Interviewer: The target is phytanoyl-CoA dioxygenase domain-containing protein 1: MDFMTDRHVQKYTEDGYVVLDGLLTPQECDELRRRMEEIVERMDVPEHCRTTFSTYHDEQLKTQGNADYFITSGDKIRFFFEKGVFDDKGDFIIPRQRSVNKVGHALHAHEPLFKKVTHSPKIQGIAKKLGLVHPVILQSMYIFKQPGIGGEVTPHQDATFLYTEPLGRVMGMWIALEDATVSNGCLWFIPGSHKKSITRRMVRTPKGTFPLTDFVGREQTYDDDKFVAAPVKQGGVVLIHGEVVHRSAENTSEESRHAYTFHIMESQDTHWSPDNWLQPTEELPFPPLYTQ

The starting minibinder is: GDDPDDTPEERERKKELKEHLREMIRKFRERMRGSGSDGDPSAKSTHAYLDKYLDEIDNNPRIDLKQIDFLIFQMYQWMWTSIF

Backbone model:
Amino acid sequence: MDFMTDRHVQKYTEDGYVVLDGLLTPQECDELRRRMEEIVERMDVPEHCRTTFSTYHDEQLKTQGNADYFITSGDKIRFFFEKGVFDDKGDFIIPRQRSVNKVGHALHAHEPLFKKVTHSPKIQGIAKKLGLVHPVILQSMYIFKQPGIGGEVTPHQDATFLYTEPLGRVMGMWIALEDATVSNGCLWFIPGSHKKSITRRMVRTPKGTFPLTDFVGREQTYDDDKFVAAPVKQGGVVLIHGEVVHRSAENTSEESRHAYTFHIMESQDTHWSPDNWLQPTEELPFPPLYTQ
Amino acid sequence: GDDPDDTPEERERKKELKEHLREMIRKFRERMRGSGSDGDPSAKSTHAYLDKYLDEIDNNPRIDLKQIDFLIFQMYQWMWTSIF
């Protein structure tokens, strides 16, 4: 009857993540992938990737060059690239379609097909099954995990970058648009690690300082032996508690691993820190997940 | 290393940007050590790129402000794509 079962809720509670099969059909996954191909084909080769701010007149301007491309991306559709894809002049040395690491962070609001998927009945049903009263969408991204070069995502907890007061109010939904396997860079989790709090937070630095973000708190090391692979069939979804430790290896295989992911927050009785890199804007306040 | 063709302002700007890039790289390496990923093949490739960036700012006396700024941009791209 319900797409998310009581067993799924139990596993999510115990482990901090759970895999649900069949959120999207293969056809729906392929449609999202084709839409993203069109988006990348029309990608304005961002001058942000190559421009300098050679006309700086004060310290604040000197620190704001291309460095703020990420921190101001919350209400945009912006492109982020793999390491080693540019030459010394800033020109692509591989086909640009294979150079993109991810697109973020407002597909859920600005791209009609991704918006439709994000608000789908199954997605809203998951949030309701988990007891979320007023969930809002924080951000979204499309991850390519390009064949051969798709970069590592190091061990982390999402709430380090998306923290709330109280903690425990953020989760991710990670949709496999292709089979995610050990060989092409599936996710790996430390089961139960969400039961310990985050140990650090990424904060915005004071205006005019560099770097534009920094960490407060202590880096954690994790025993590699504690990570468990979470392969996902095309169209499946991984639910990711904001405090569960996870990672993905570099993709050295010949197969890409496209994924669409977004984070939601329970907004009822929740304070969003002004120190988070991601902030709502006048153009895009955090939209409600529940429609109607 | 100074380019003798730099103005005093350009020289100071280069110094500031080089220090920013060195600090970004230092912090990124600290994060890699803390994550326990330091010994795998992708970590080795990553360190090699970071060494290449340091070599460019330390050992290319002809490097200009555009090139330094582009290295900083590439470092930001890499930092953001490695964290979630």

Designer: Every structure here, and every gain, loss or neutral effect, is a computational estimate rather than a measurement.

Interviewer: The first trial is D64S, at a binder loop residue with no lasting target contact. Is the variant predicted to be a poorer binder than the start?

Designer: No, a better one, and it becomes the working design. S64 has no steady partner either, so its contacts don't explain the gain. Nearby, binder F73 moves from target C49 to Y69 and F70.

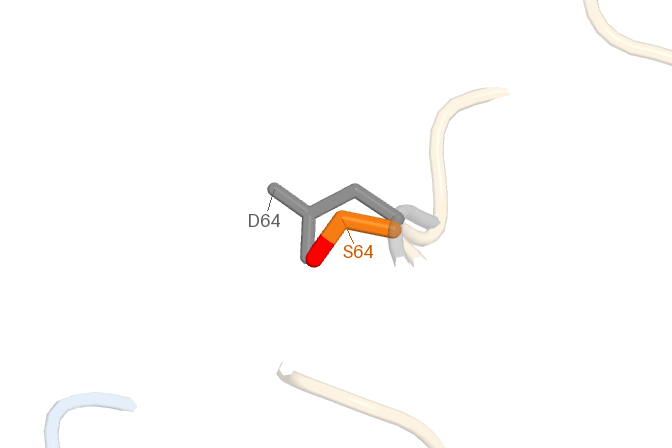
D64S, with the old side chain gray and the new one orange; target residues, blue in other close-ups, are too distant to appear. Throughout, dashed lines are the polar contacts of just the one model drawn; a bond that most other predictions lack is treated as absent in the text.

Interviewer: Next come R13V, Y49Q and Y76D, one in each binder helix. R13 grazes target T63, and Y49 rests on target K83 and G84. Y76 lies against target A67, F70, F210 and P211 and hydrogen-bonds to the L212 backbone. True or false: predicted binding weakens.

Designer: True, by a lot, so the set is dropped. The binder shifts position. V13 meets target Y56, but Q49 loses contact and D76 only brushes target A67. Putting a charge into that nonpolar patch is probably costly, though the three effects can't be separated.

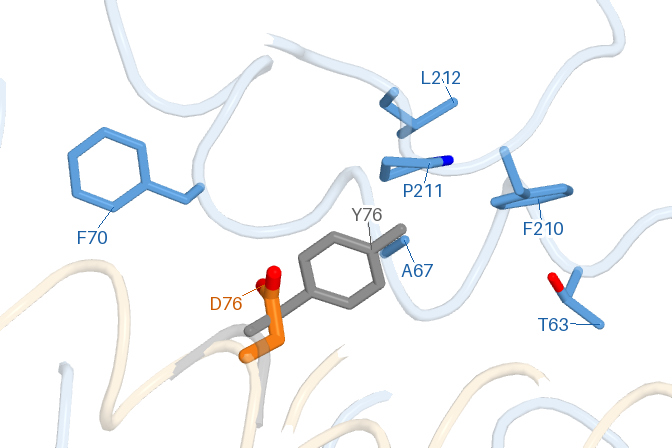
Y76D, with target T63, A67, F70, F210, P211 and L212.

Interviewer: Now R31Y in helix 1, with Q77N and W78L in helix 3. R31 touches target F215, and W78 target K83. Q77 sits among target F70, F80 and F81, hydrogen-bonding to the F81 backbone. Tighter or looser?

Designer: Tighter, as modelled, and all three are carried forward. Y31 contacts target F161, R200 and F215, and its backbone hydrogen-bonds to R200. N77 keeps the bond to target F81, and L78 stays on target K83. A neutral ring may suit this aromatic, positively charged site better than arginine, but no single substitution can take the credit.

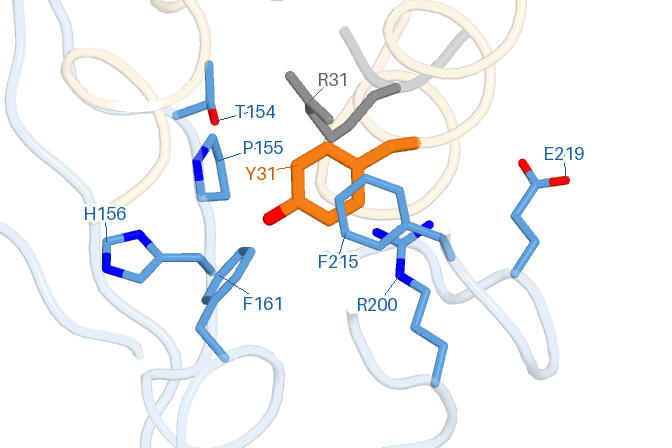
R31Y, with target residues including F161, R200 and F215.

Interviewer: T81D changes a helix 3 threonine lying against target F80 and N101. Would it bind less well than the working design?

Designer: Yes, less well by prediction, so threonine stays. D81 still touches target N101, but leaves F80 and sits near the target's E82. Repulsion between the acids and the lost nonpolar contact are the likely costs.

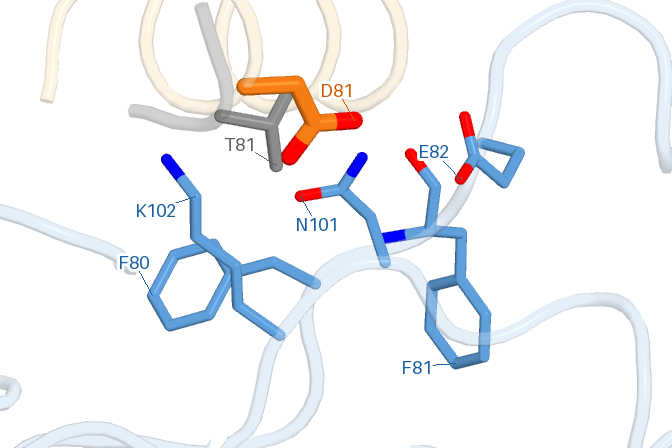
T81D, with target F80, F81, E82, N101 and K102.

Interviewer: D40T replaces a binder loop aspartate that lies near another acid, target D224. Where does it land relative to the working design?

Designer: Above it in predicted binding, and the substitution is kept. T40 touches target E152 and hydrogen-bonds to it. The benefit probably comes from exchanging a repelled charge for a hydroxyl, which can donate a hydrogen bond to this acidic surface.

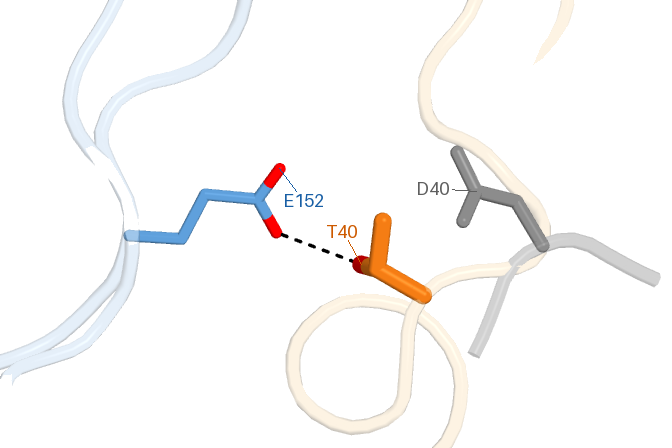
D40T beside target E152, with the old binder laid onto the new pose.

Interviewer: E9R reverses a charge early in helix 1, where the glutamate just reaches target L61. Is this a poorer binder?

Designer: No, it is computed to be equivalent, and E9 remains. R9 lies more fully against target L61, but neither residue has a charged partner on the target, which may be why the sign matters little.

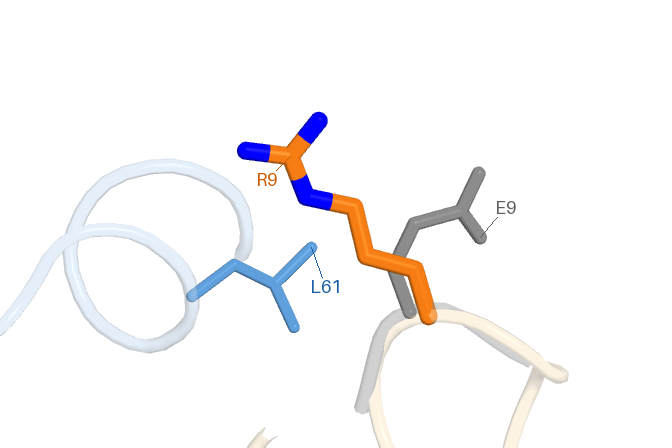
E9R beside target L61.

Interviewer: T81V returns to the threonine that touches target F80 and N101. True or false: it makes a weaker binder.

Designer: False; predicted binding hardly moves, and the working design is unchanged. Valine has nearly threonine's shape and keeps both contacts. Alongside T81D, this suggests that the hydroxyl is dispensable and a small, branched, uncharged side chain is enough.

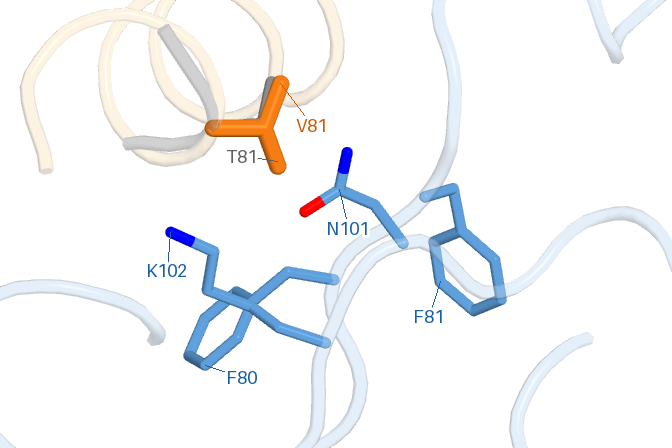
T81V, with target F80, F81, N101 and K102.

Interviewer: P41S alters a helix 2 proline that skims target E250. Tighter or looser?

Designer: Neither, really, in the prediction, so proline stays. S41 makes the same glancing contact. Serine frees the backbone in a way proline cannot, but that seems to matter little at this edge of the interface.

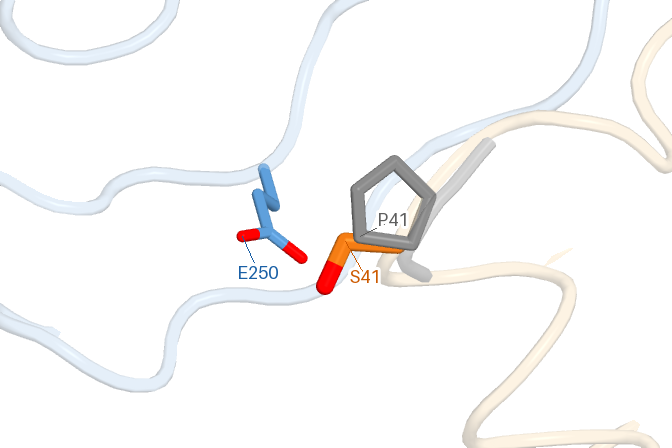
P41S beside target E250.

Interviewer: In helix 1, E23 leans on target P211. Would the E23R variant bind less well?

Designer: No, it is expected to bind about as well, and it isn't adopted. R23 keeps target P211 and adds F210. Both side chains have a nonpolar stem, which probably provides the contact whatever the charge at the tip.

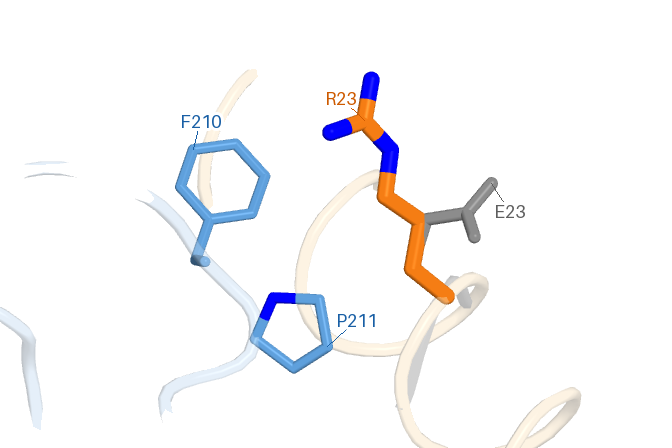
E23R, with target F210 and P211.

Interviewer: Y31D replaces the tyrosine resting on target R200 and F215. Where does that variant land?

Designer: Below the working design in predicted binding, so it is set aside. D31 forms a salt bridge with target R200 and still touches F215, but the binder's backbone hydrogen bonds to R200, from positions 31 and 34, disappear. The charge pair apparently cannot replace the ring and the backbone arrangement that accompanies it.

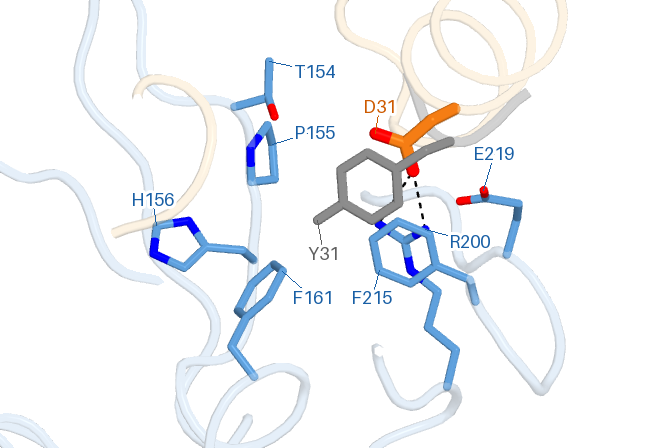
Y31D, with target residues including F161, R200 and F215.

Interviewer: T46, in helix 2, hydrogen-bonds to target K83. Is the T46N variant a poorer binder?

Designer: No, an equivalent one as modelled, and T46 is retained. N46 also hydrogen-bonds to target K83, so either small polar side chain seems able to serve that lysine.

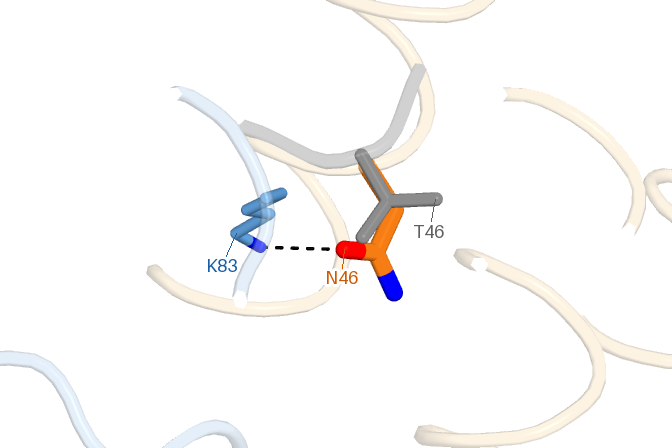
T46N beside target K83.

Interviewer: Now P41R, F70Y and N77W together. Binder P41 grazes target E250, and the binder's F70 sits against target C49, F86 and G90. Binder N77 touches the target's F70 and F81 and bonds to the F81 backbone. True or false: binding weakens.

Designer: True, it is predicted to be far weaker, and none is kept. The binder settles differently, with its R41 backbone bonding to target E250. Y70 leaves the old patch for target T52, L61 and a hydrogen bond to the R50 backbone. W77 keeps the bond to target F81 and spreads onto C49, T51, Y69 and F80. Added bulk may displace helix 3, though no one substitution can be blamed.

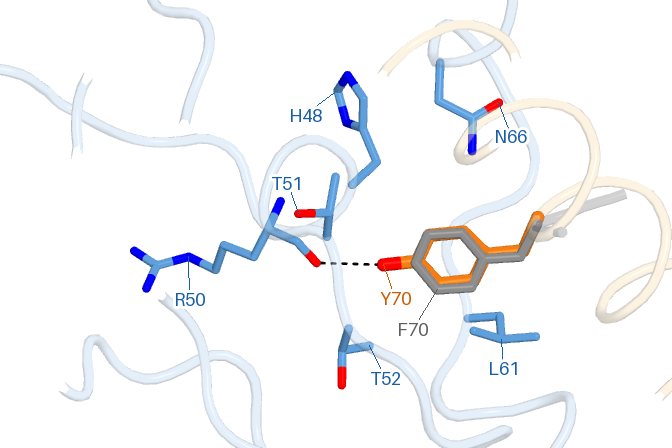
F70Y, with target H48, R50, T51, T52, L61 and N66, and the old binder laid onto the new pose.

Interviewer: N77L alone changes that asparagine, with its contacts to target F70 and F81 and its bond to the F81 backbone. Tighter or looser?

Designer: Looser, by prediction, so asparagine stays. L77 touches target F70, F80 and F81, but its side chain cannot hydrogen-bond. Despite the surrounding rings, the target backbone here appears to need a polar partner. The variant containing W77 suggests that the bond alone is no guarantee.

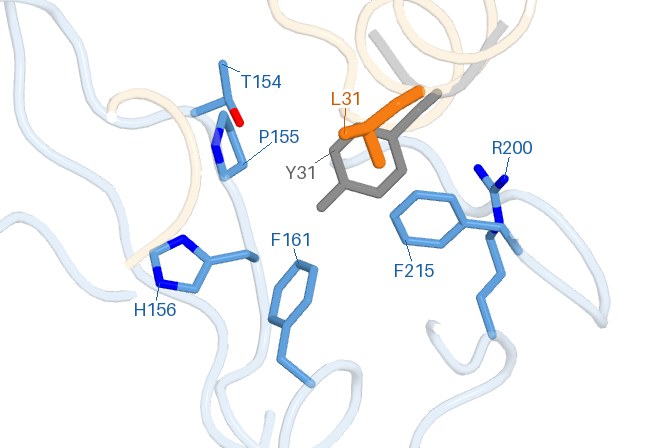
Y31L, with target residues including F161, R200 and F215.

Interviewer: Y31L puts leucine in place of the tyrosine on target R200 and F215. Would it bind less well?

Designer: Yes, less well as modelled, and tyrosine stays. This trial precedes N77L in the series, and both start from the same working design. L31 keeps target F215 but loses R200, and the backbone bonds to R200 from binder positions 31 and 34 go too. With aspartate and leucine both falling short, the broad aromatic ring seems to matter more than charge or hydrophobicity alone.

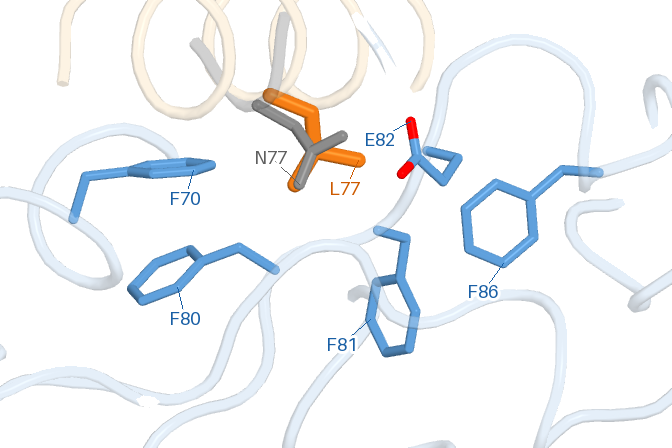
N77L, with target F70, F80, F81, E82 and F86.

Interviewer: M79T shortens a helix 3 methionine that reaches target F215. Where does it land?

Designer: Below the working design in computed binding, so methionine stays. T79 has no lasting target contact. It is probably too short to reach, and its branched side chain also suits a helix less well.

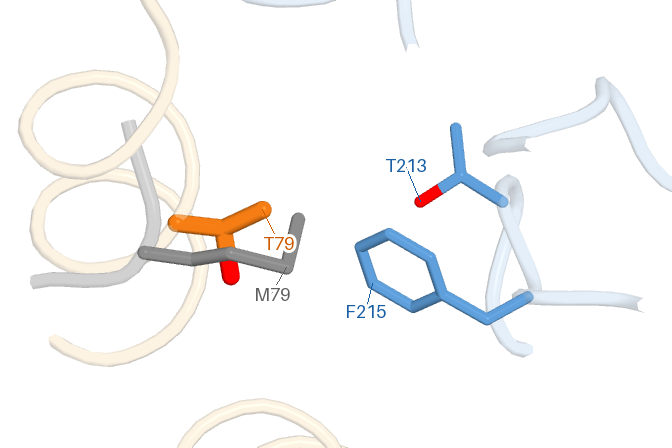
M79T, with target T213 and F215.

Interviewer: Which design is best overall?

Designer: The one carrying R31Y, D40T, D64S, Q77N and W78L. It is predicted to bind far better than the start, with a confidently modelled interface: GDDPDDTPEERERKKELKEHLREMIRKFREYMRGSGSDGTPSAKSTHAYLDKYLDEIDNNPRISLKQIDFLIFQMYNLMWTSIF

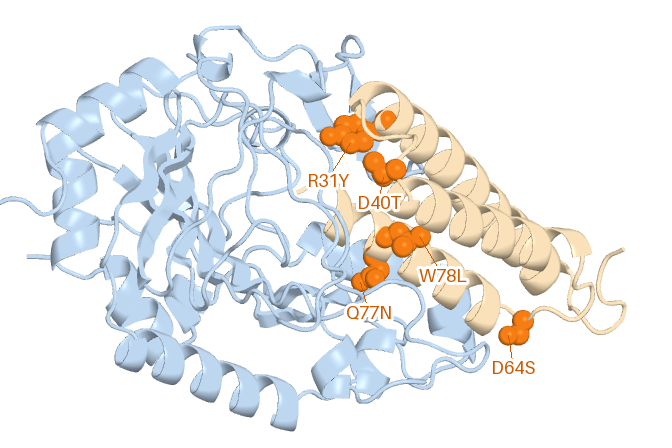
The final complex, with the target pale blue, the binder pale orange and the side chains that differ from the start as orange spheres.

Interviewer: What does this target want from a binder?

Designer: The predictions favor a largely nonpolar helix 3, with binder F70, F73, Y76, W80, I83 and the terminal F84 against the target's aromatic surface, though none of these is varied alone. They favor a compact hydrogen-bonding residue at binder position 77, a long nonpolar one at 79 and a small uncharged one at 81. Elsewhere they favor tyrosine at 31, against target R200 and F215, and a neutral hydrogen-bond donor at 40, beside target E152. Binder positions 9, 23, 41 and 46 tolerate the alternatives tried. The predictions argue against aspartate at 31, 40, 64, 81 and probably 76, leucine at 31 or 77, threonine at 79, and possibly extra bulk at 70 and 77.